Questions for a binder: a minibinder against a DUF4136 domain-containing protein

The target is a DUF4136 domain-containing protein from Actinomycetes, and the binder is a minibinder of 94 residues. All the structures and outcomes below are computed predictions; no experiment has tested any of them.

Target sequence: MAEYSSPFVAGPGGIMTDDVGVITGELELRTVLAEDGSVRAEVRYEGADEWYALTGGACALKDPEDLSAVHELLVGVLNRPEG
Starting design: GPLSIREELERIAEVMREDPERFKELFEEFYERYFSEYGEVEVIASSEGVRVRFRFRDRGRPGVLPVFIPIKYFNPEYDAQALYYALKRIKRSQ

The starting design is built from helices and strands, and two parts of it do most of the touching. In strand 3, the backbones of P66 and F68 each form a hydrogen bond with the backbone of the target's V22. Their side chains rest on target residues M16 and G21 (P66) and V20 and I23 (F68), while P70 meets the target's Y45. In helix 3, Y78 lies against the target's G25 and E26, Q81 against P12, A82 against T24, and Y85 against P12 and G13. Between these two parts, loop residue Y73 covers the target's Y45 and A48. R51, in strand 2, reaches the target's V20. This starting design is the first template.

Problem: Two aromatic residues change together. F68R puts a charged side chain in strand 3, and Y78F removes a hydroxyl from helix 3. Can the interface take both?

Solution: The design suffers a large predicted loss, and the template stays. F68 had covered the target's V20 and I23, and Y78 had covered G25 and E26; the model now places neither new side chain with confidence. Charge at an oily contact is a likely cost, but this pair cannot divide the blame.

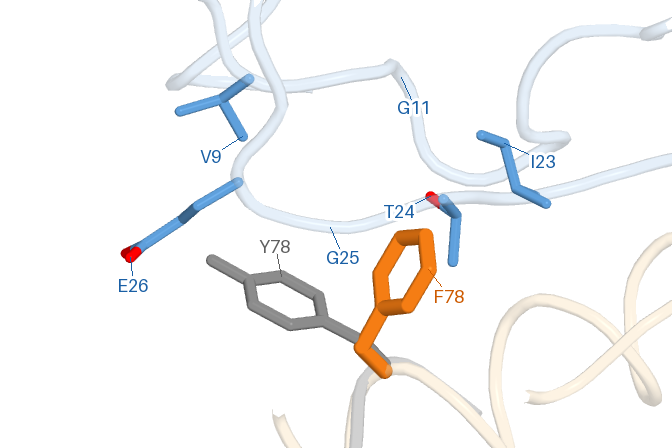
Y78F laid onto the earlier design's pose, with the old side chain in gray, the new one in orange and target residues including T24, G25 and E26 in blue. Throughout, dashed lines are the polar contacts of just the one model drawn; the text counts only contacts that most of the models share.

Problem: Next come R51H in strand 2 and P66L in strand 3. What happens when an arginine becomes a smaller ring and a proline becomes a flexible, oily chain?

Solution: A large predicted loss follows, so the template is unchanged. R51 had rested on the target's V20 and P66 on M16 and G21, and neither replacement settles into a trusted position. The poorer fit may come from the changed shapes, though the two effects cannot be separated here.

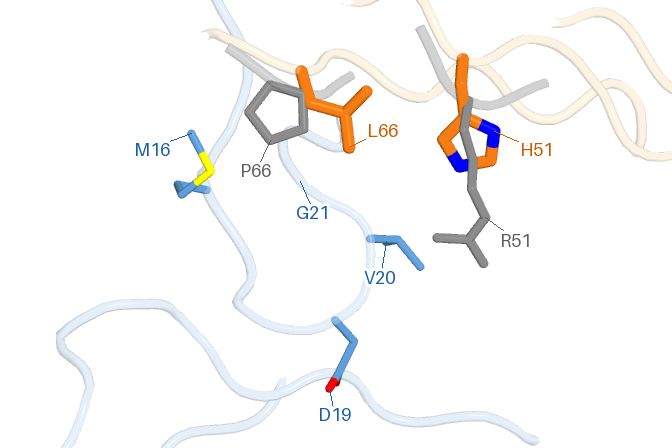
R51H and P66L beside target residues M16, D19, V20 and G21.

Problem: E37R reverses a charge in helix 2, away from the target, while Q81N shortens a side chain in helix 3. Does the pair help or hurt?

Solution: This design brings a predicted gain and becomes the template. N81 still rests on the target's P12, as Q81 did, and the neighboring A82 adds a backbone hydrogen bond with P12. The shorter side chain may allow that closer approach. R37 touches nothing on the target, and its share is unknown.

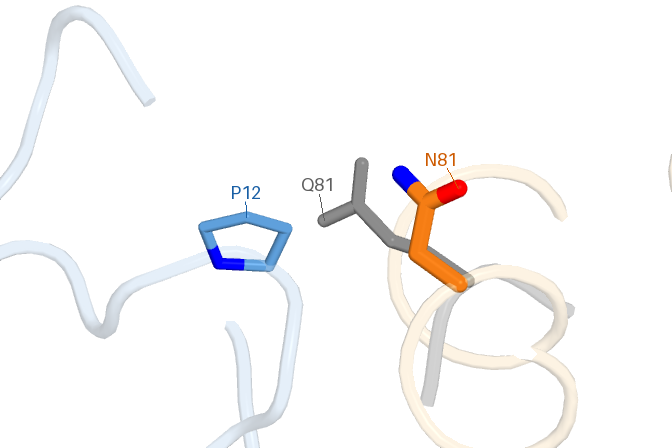
Q81N beside the target's P12.

Problem: P70 sits in strand 3. Would P70F, with its broad aromatic ring, suit the spot better than proline?

Solution: No: the predicted loss is large, and the template stands. Proline had lain against the target's Y45, whereas the phenylalanine has no dependable placement. Its greater bulk is a plausible reason.

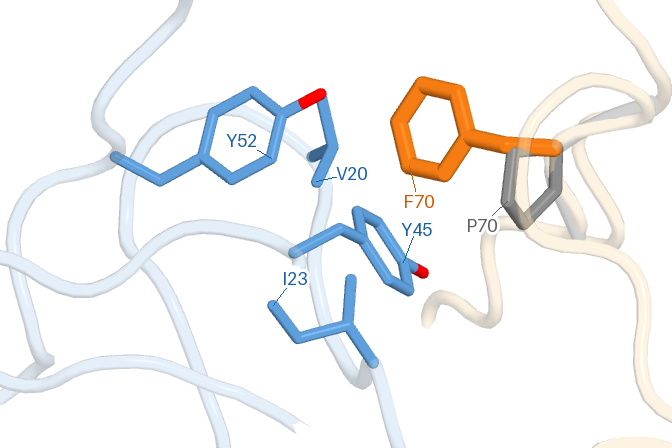
P70F laid onto the earlier design's pose, near target residues V20, I23, Y45 and Y52.

Problem: D58 is in strand 2 and has no steady contact with the target. Is D58L, which trades a charge for an oily side chain, therefore harmless?

Solution: Far from it; the model predicts a large loss, and the substitution is dropped. Residue 58 still touches nothing on the target, but R51 loses its hold on V20 while Y78 picks up T24. Losing the charge may disturb the binder itself, which would make this an indirect effect.

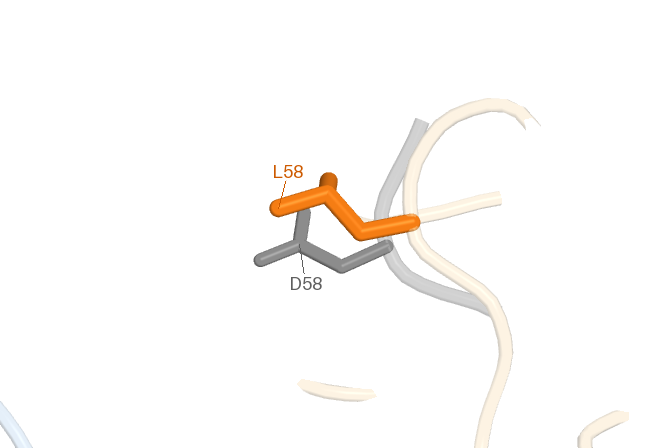
D58L, with the old binder laid onto the new pose.

Problem: Y78F returns, this time alone on the current template. How much can one hydroxyl in helix 3 matter?

Solution: A great deal, by this prediction: the loss is large, and the tyrosine stays. Y78 had rested on the target's G25, and F78 finds no reliable position. Since the aromatic ring is kept, the missing polar group is the likely cause. This substitution is damaging by itself, then, although what F68R added earlier remains open.

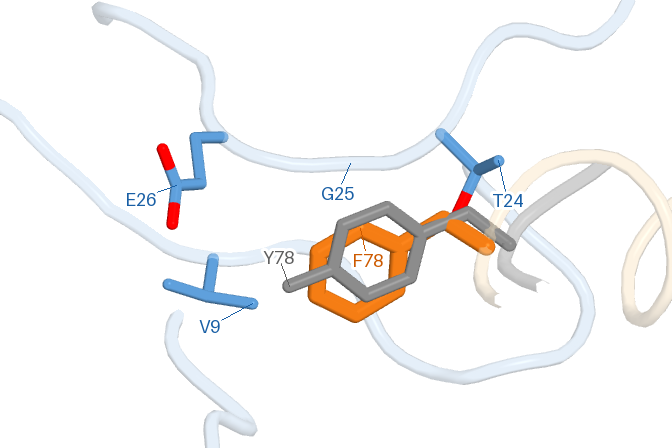
Y78F beside target residues V9, T24, G25 and E26.

Problem: A13 lies in helix 1, out of reach of the target. Can A13V, a slightly larger oily side chain, make any difference?

Solution: It can, with a predicted gain, and the V13 design is the new template. V13 makes no target contact either, but Y78 now forms a hydrogen bond to the target's E26. The added bulk may subtly shift the binder, though the contacts do not show how.

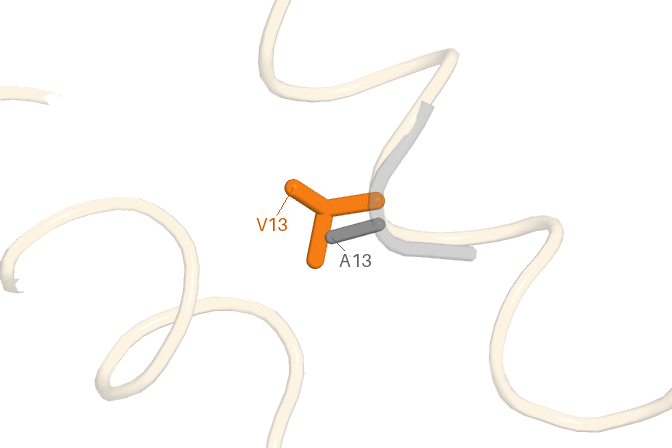
A13V in helix 1 of the binder.

Problem: D79 is next to Y78 in helix 3. What does D79F do, replacing a small charged residue with a large aromatic one?

Solution: The result is a large predicted loss, and the template is kept. D79 had only grazed the target's T24, so little direct contact was at stake. F79 has no trustworthy placement, perhaps because so large an oily group is hard to fit at this edge.

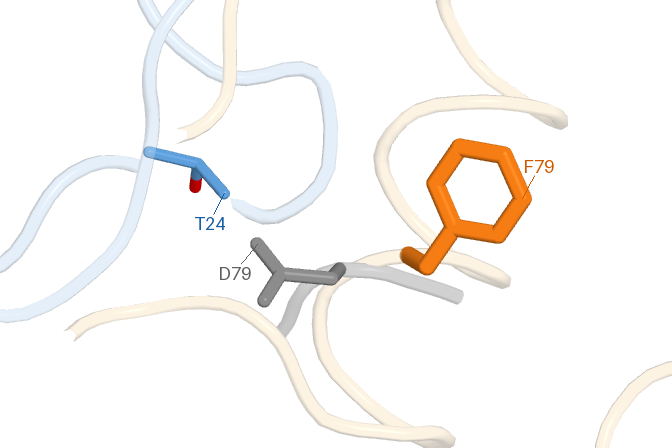
D79F laid onto the earlier design's pose, near the target's T24.

Problem: Position 70 comes up again, now with P70R. Could a long, positively charged side chain find partners that proline cannot?

Solution: It does find them, yet the outcome is a predicted loss, and P70 remains. R70 keeps the contact with the target's Y45 and adds a salt bridge with E50 and a hydrogen bond to Y52. The contacts look richer and do not explain the setback. A longer list of contacts is no guarantee of stronger predicted binding.

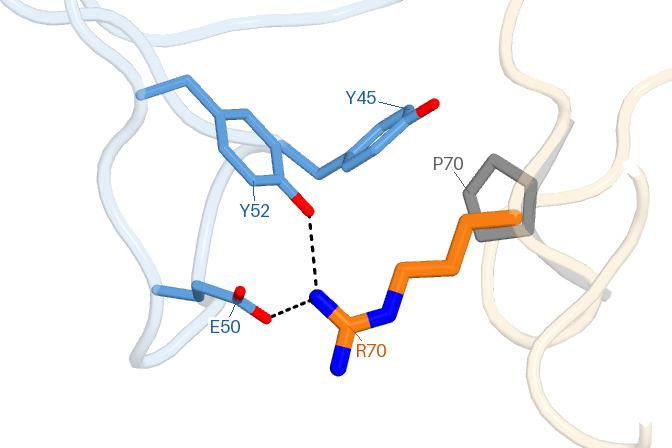
P70R beside target residues Y45, E50 and Y52.

Problem: V67 sits between P66 and F68 in strand 3. Is V67L, one carbon larger, a safe exchange?

Solution: The model says otherwise, with a large predicted loss, and the valine is retained. Both side chains rest on the target's V22, but with leucine the hydrogen bond from Y78 to E26 disappears. Even this small increase in size may be too much for a tight strand contact.

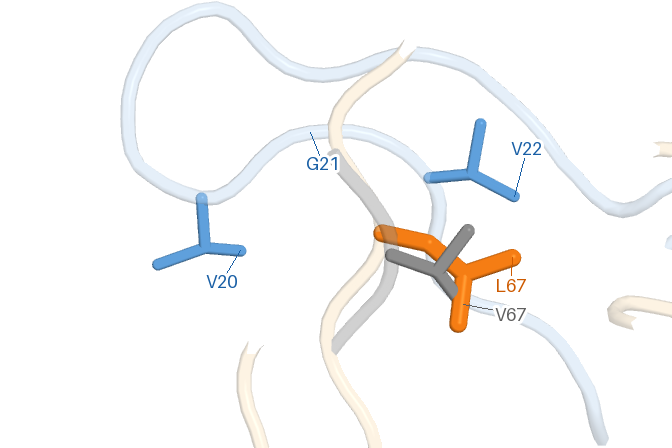
V67L beside target residues V20, G21 and V22.

Problem: G63A in strand 3 and F74A in a loop are made together, both at positions without steady target contact. Does trimming one side chain and adding a small one change anything?

Solution: There is a predicted gain, and the template now carries both alanines. Neither position touches the target before or after, so the contacts offer no explanation. Nor can the benefit be assigned to one substitution over the other.

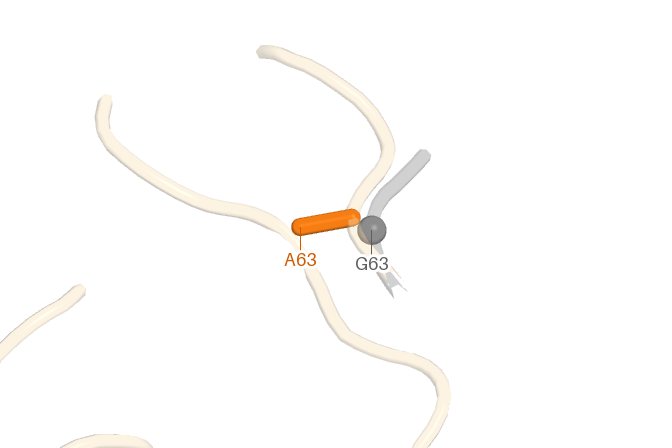
G63A in strand 3 of the binder.

Problem: R51 is tried as R51Y. Might an aromatic ring cover the target's surface better than arginine does?

Solution: The cover improves, but the design still takes a predicted loss and R51 stays. Arginine only brushes the target's V20 in this template, while Y51 rests on it properly. Contact therefore fails to account for the result; the loss of arginine's positive charge is one possibility.

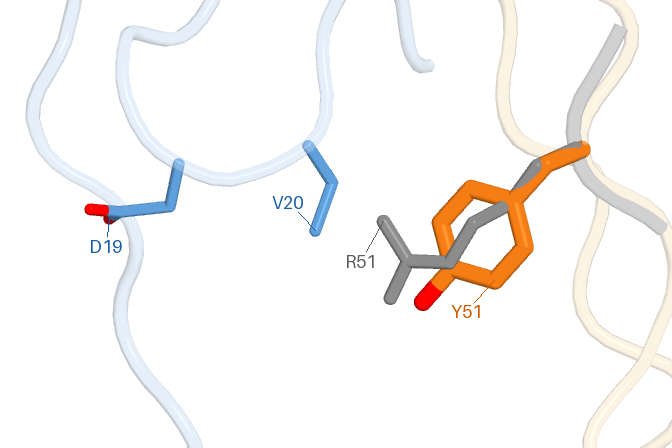
R51Y beside target residues D19 and V20.

Problem: F68V and P70I alter strand 3 at two places. Can branched, oily side chains stand in for a phenylalanine and a proline?

Solution: They cannot, in this model: the loss is large, and the template holds. F68 had covered V20 and I23 of the target and P70 had met Y45, but neither substitute is confidently placed. Valine's smaller size would leave less to cover V20 and I23, though the pair does not show which change costs more.

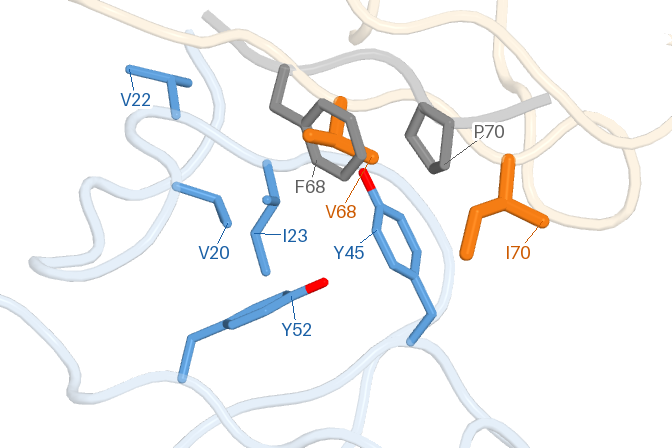
F68V and P70I near target residues V20, V22, I23, Y45 and Y52.

Problem: The binder's own D19 is in a loop far from the contact surface. What follows from D19S, which swaps a charge for a small polar group?

Solution: A predicted gain follows, and S19 enters the template. The residue has no steady target contact in either form, and no other contact changes. The cause may lie within the binder, but the contacts leave it unexplained.

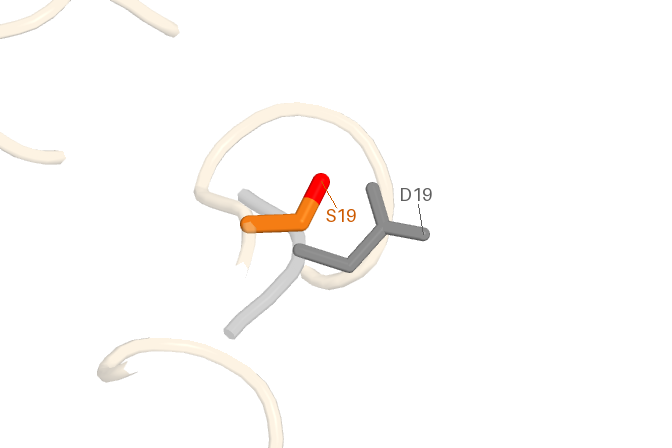
D19S in a loop of the binder.

Problem: R51V gives strand 2 a compact, oily residue. Since the target's V20 is oily too, is this a good match?

Solution: It is not, and the predicted loss is large; arginine is kept. R51 rests on V20, while V51 has no credible placement. Valine is shorter and uncharged, and either difference could matter.

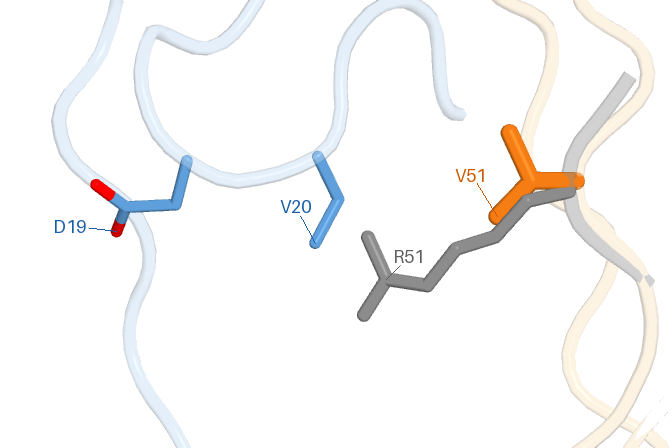
R51V laid onto the earlier design's pose, near target residues D19 and V20.

Problem: Now R51W and N81W place two tryptophans, one in strand 2 and one in helix 3. Does more aromatic surface help?

Solution: The design meets a large predicted loss, and the template is unchanged. W51 merely skims the target's V20, where R51 had rested on it. W81 still lies against P12, as N81 did. Bulk may be the trouble, but the two changes are not separated.

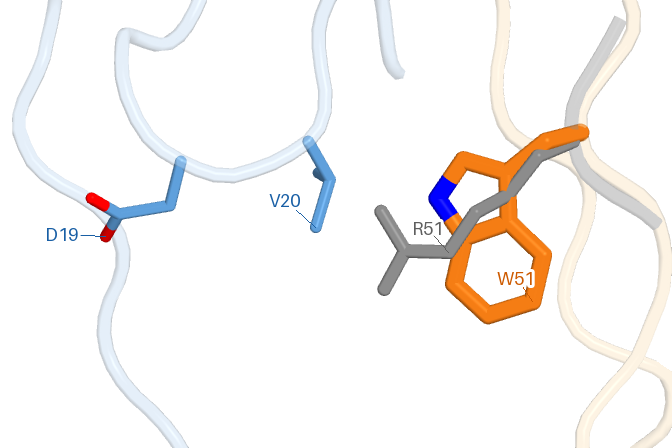
R51W beside target residues D19 and V20.

Problem: Y78D removes the ring from helix 3 and leaves a short acidic group. Can it replace tyrosine beside the target's E26?

Solution: It cannot, and a large predicted loss leaves Y78 in place. Tyrosine had rested on the target's V9, G25 and E26 and formed a hydrogen bond to E26; D78 keeps only G25. A negative charge near the acidic E26 is a poor match, and the ring's surface is gone as well.

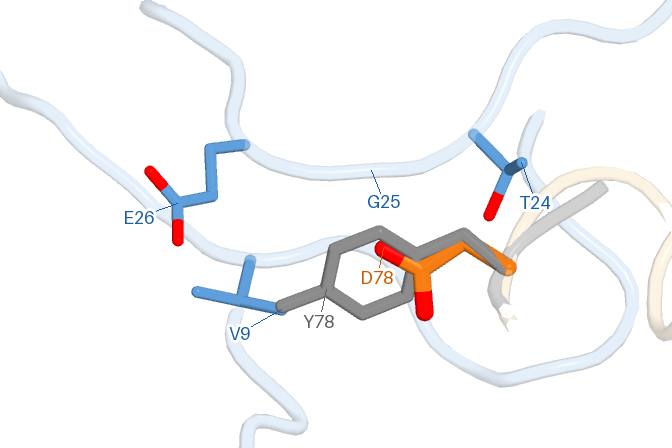
Y78D beside target residues V9, T24, G25 and E26.

The best design is therefore the template carrying A13V, D19S, E37R, G63A, F74A and Q81N. It shows a large predicted gain over the starting design, and its interface is modelled with confidence.

Final design: GPLSIREELERIVEVMRESPERFKELFEEFYERYFSRYGEVEVIASSEGVRVRFRFRDRGRPAVLPVFIPIKYANPEYDANALYYALKRIKRSQ

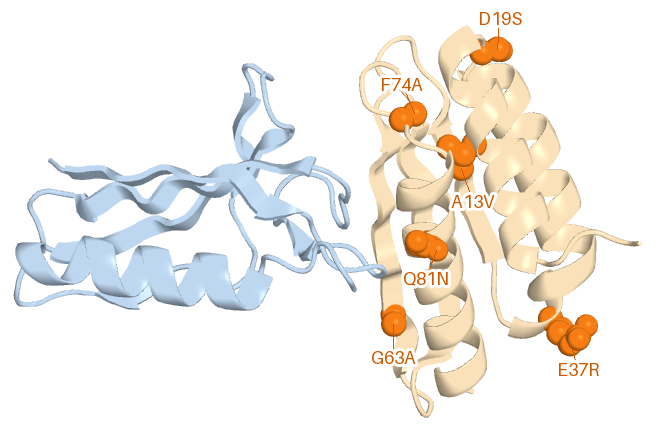
The whole final complex, with the target in pale blue, the binder in pale orange and the side chains that differ from the start as orange spheres.

What does this target want from a binder? The predictions favor a strand that pairs with the target's V22 through the backbones of positions 66 and 68, with compact V67 between them. Keep P70: phenylalanine and arginine each fail there alone, and isoleucine fails alongside F68V. An aromatic F68 over V20 and I23 looks sensible, and so does P66 on G21, but both were changed only in company, so the evidence is weaker.

On helix 3, position 78 needs both a ring and a polar hydroxyl, close to G25 and E26; avoid an acid there. Asparagine suits position 81 against P12, though it arrived with E37R, and tryptophan failed there only alongside R51W. Avoid a large aromatic at 79. In strand 2, keep R51, since every replacement tried, alone or paired, scored a predicted loss. Y73 and Y85 also make contact but were never varied.

Finally, look beyond the interface. D58L hurts without touching the target, while A13V and D19S help without touching it. One open question remains: the binder's E48 lies close to the target's E50, two like charges that no design here has addressed.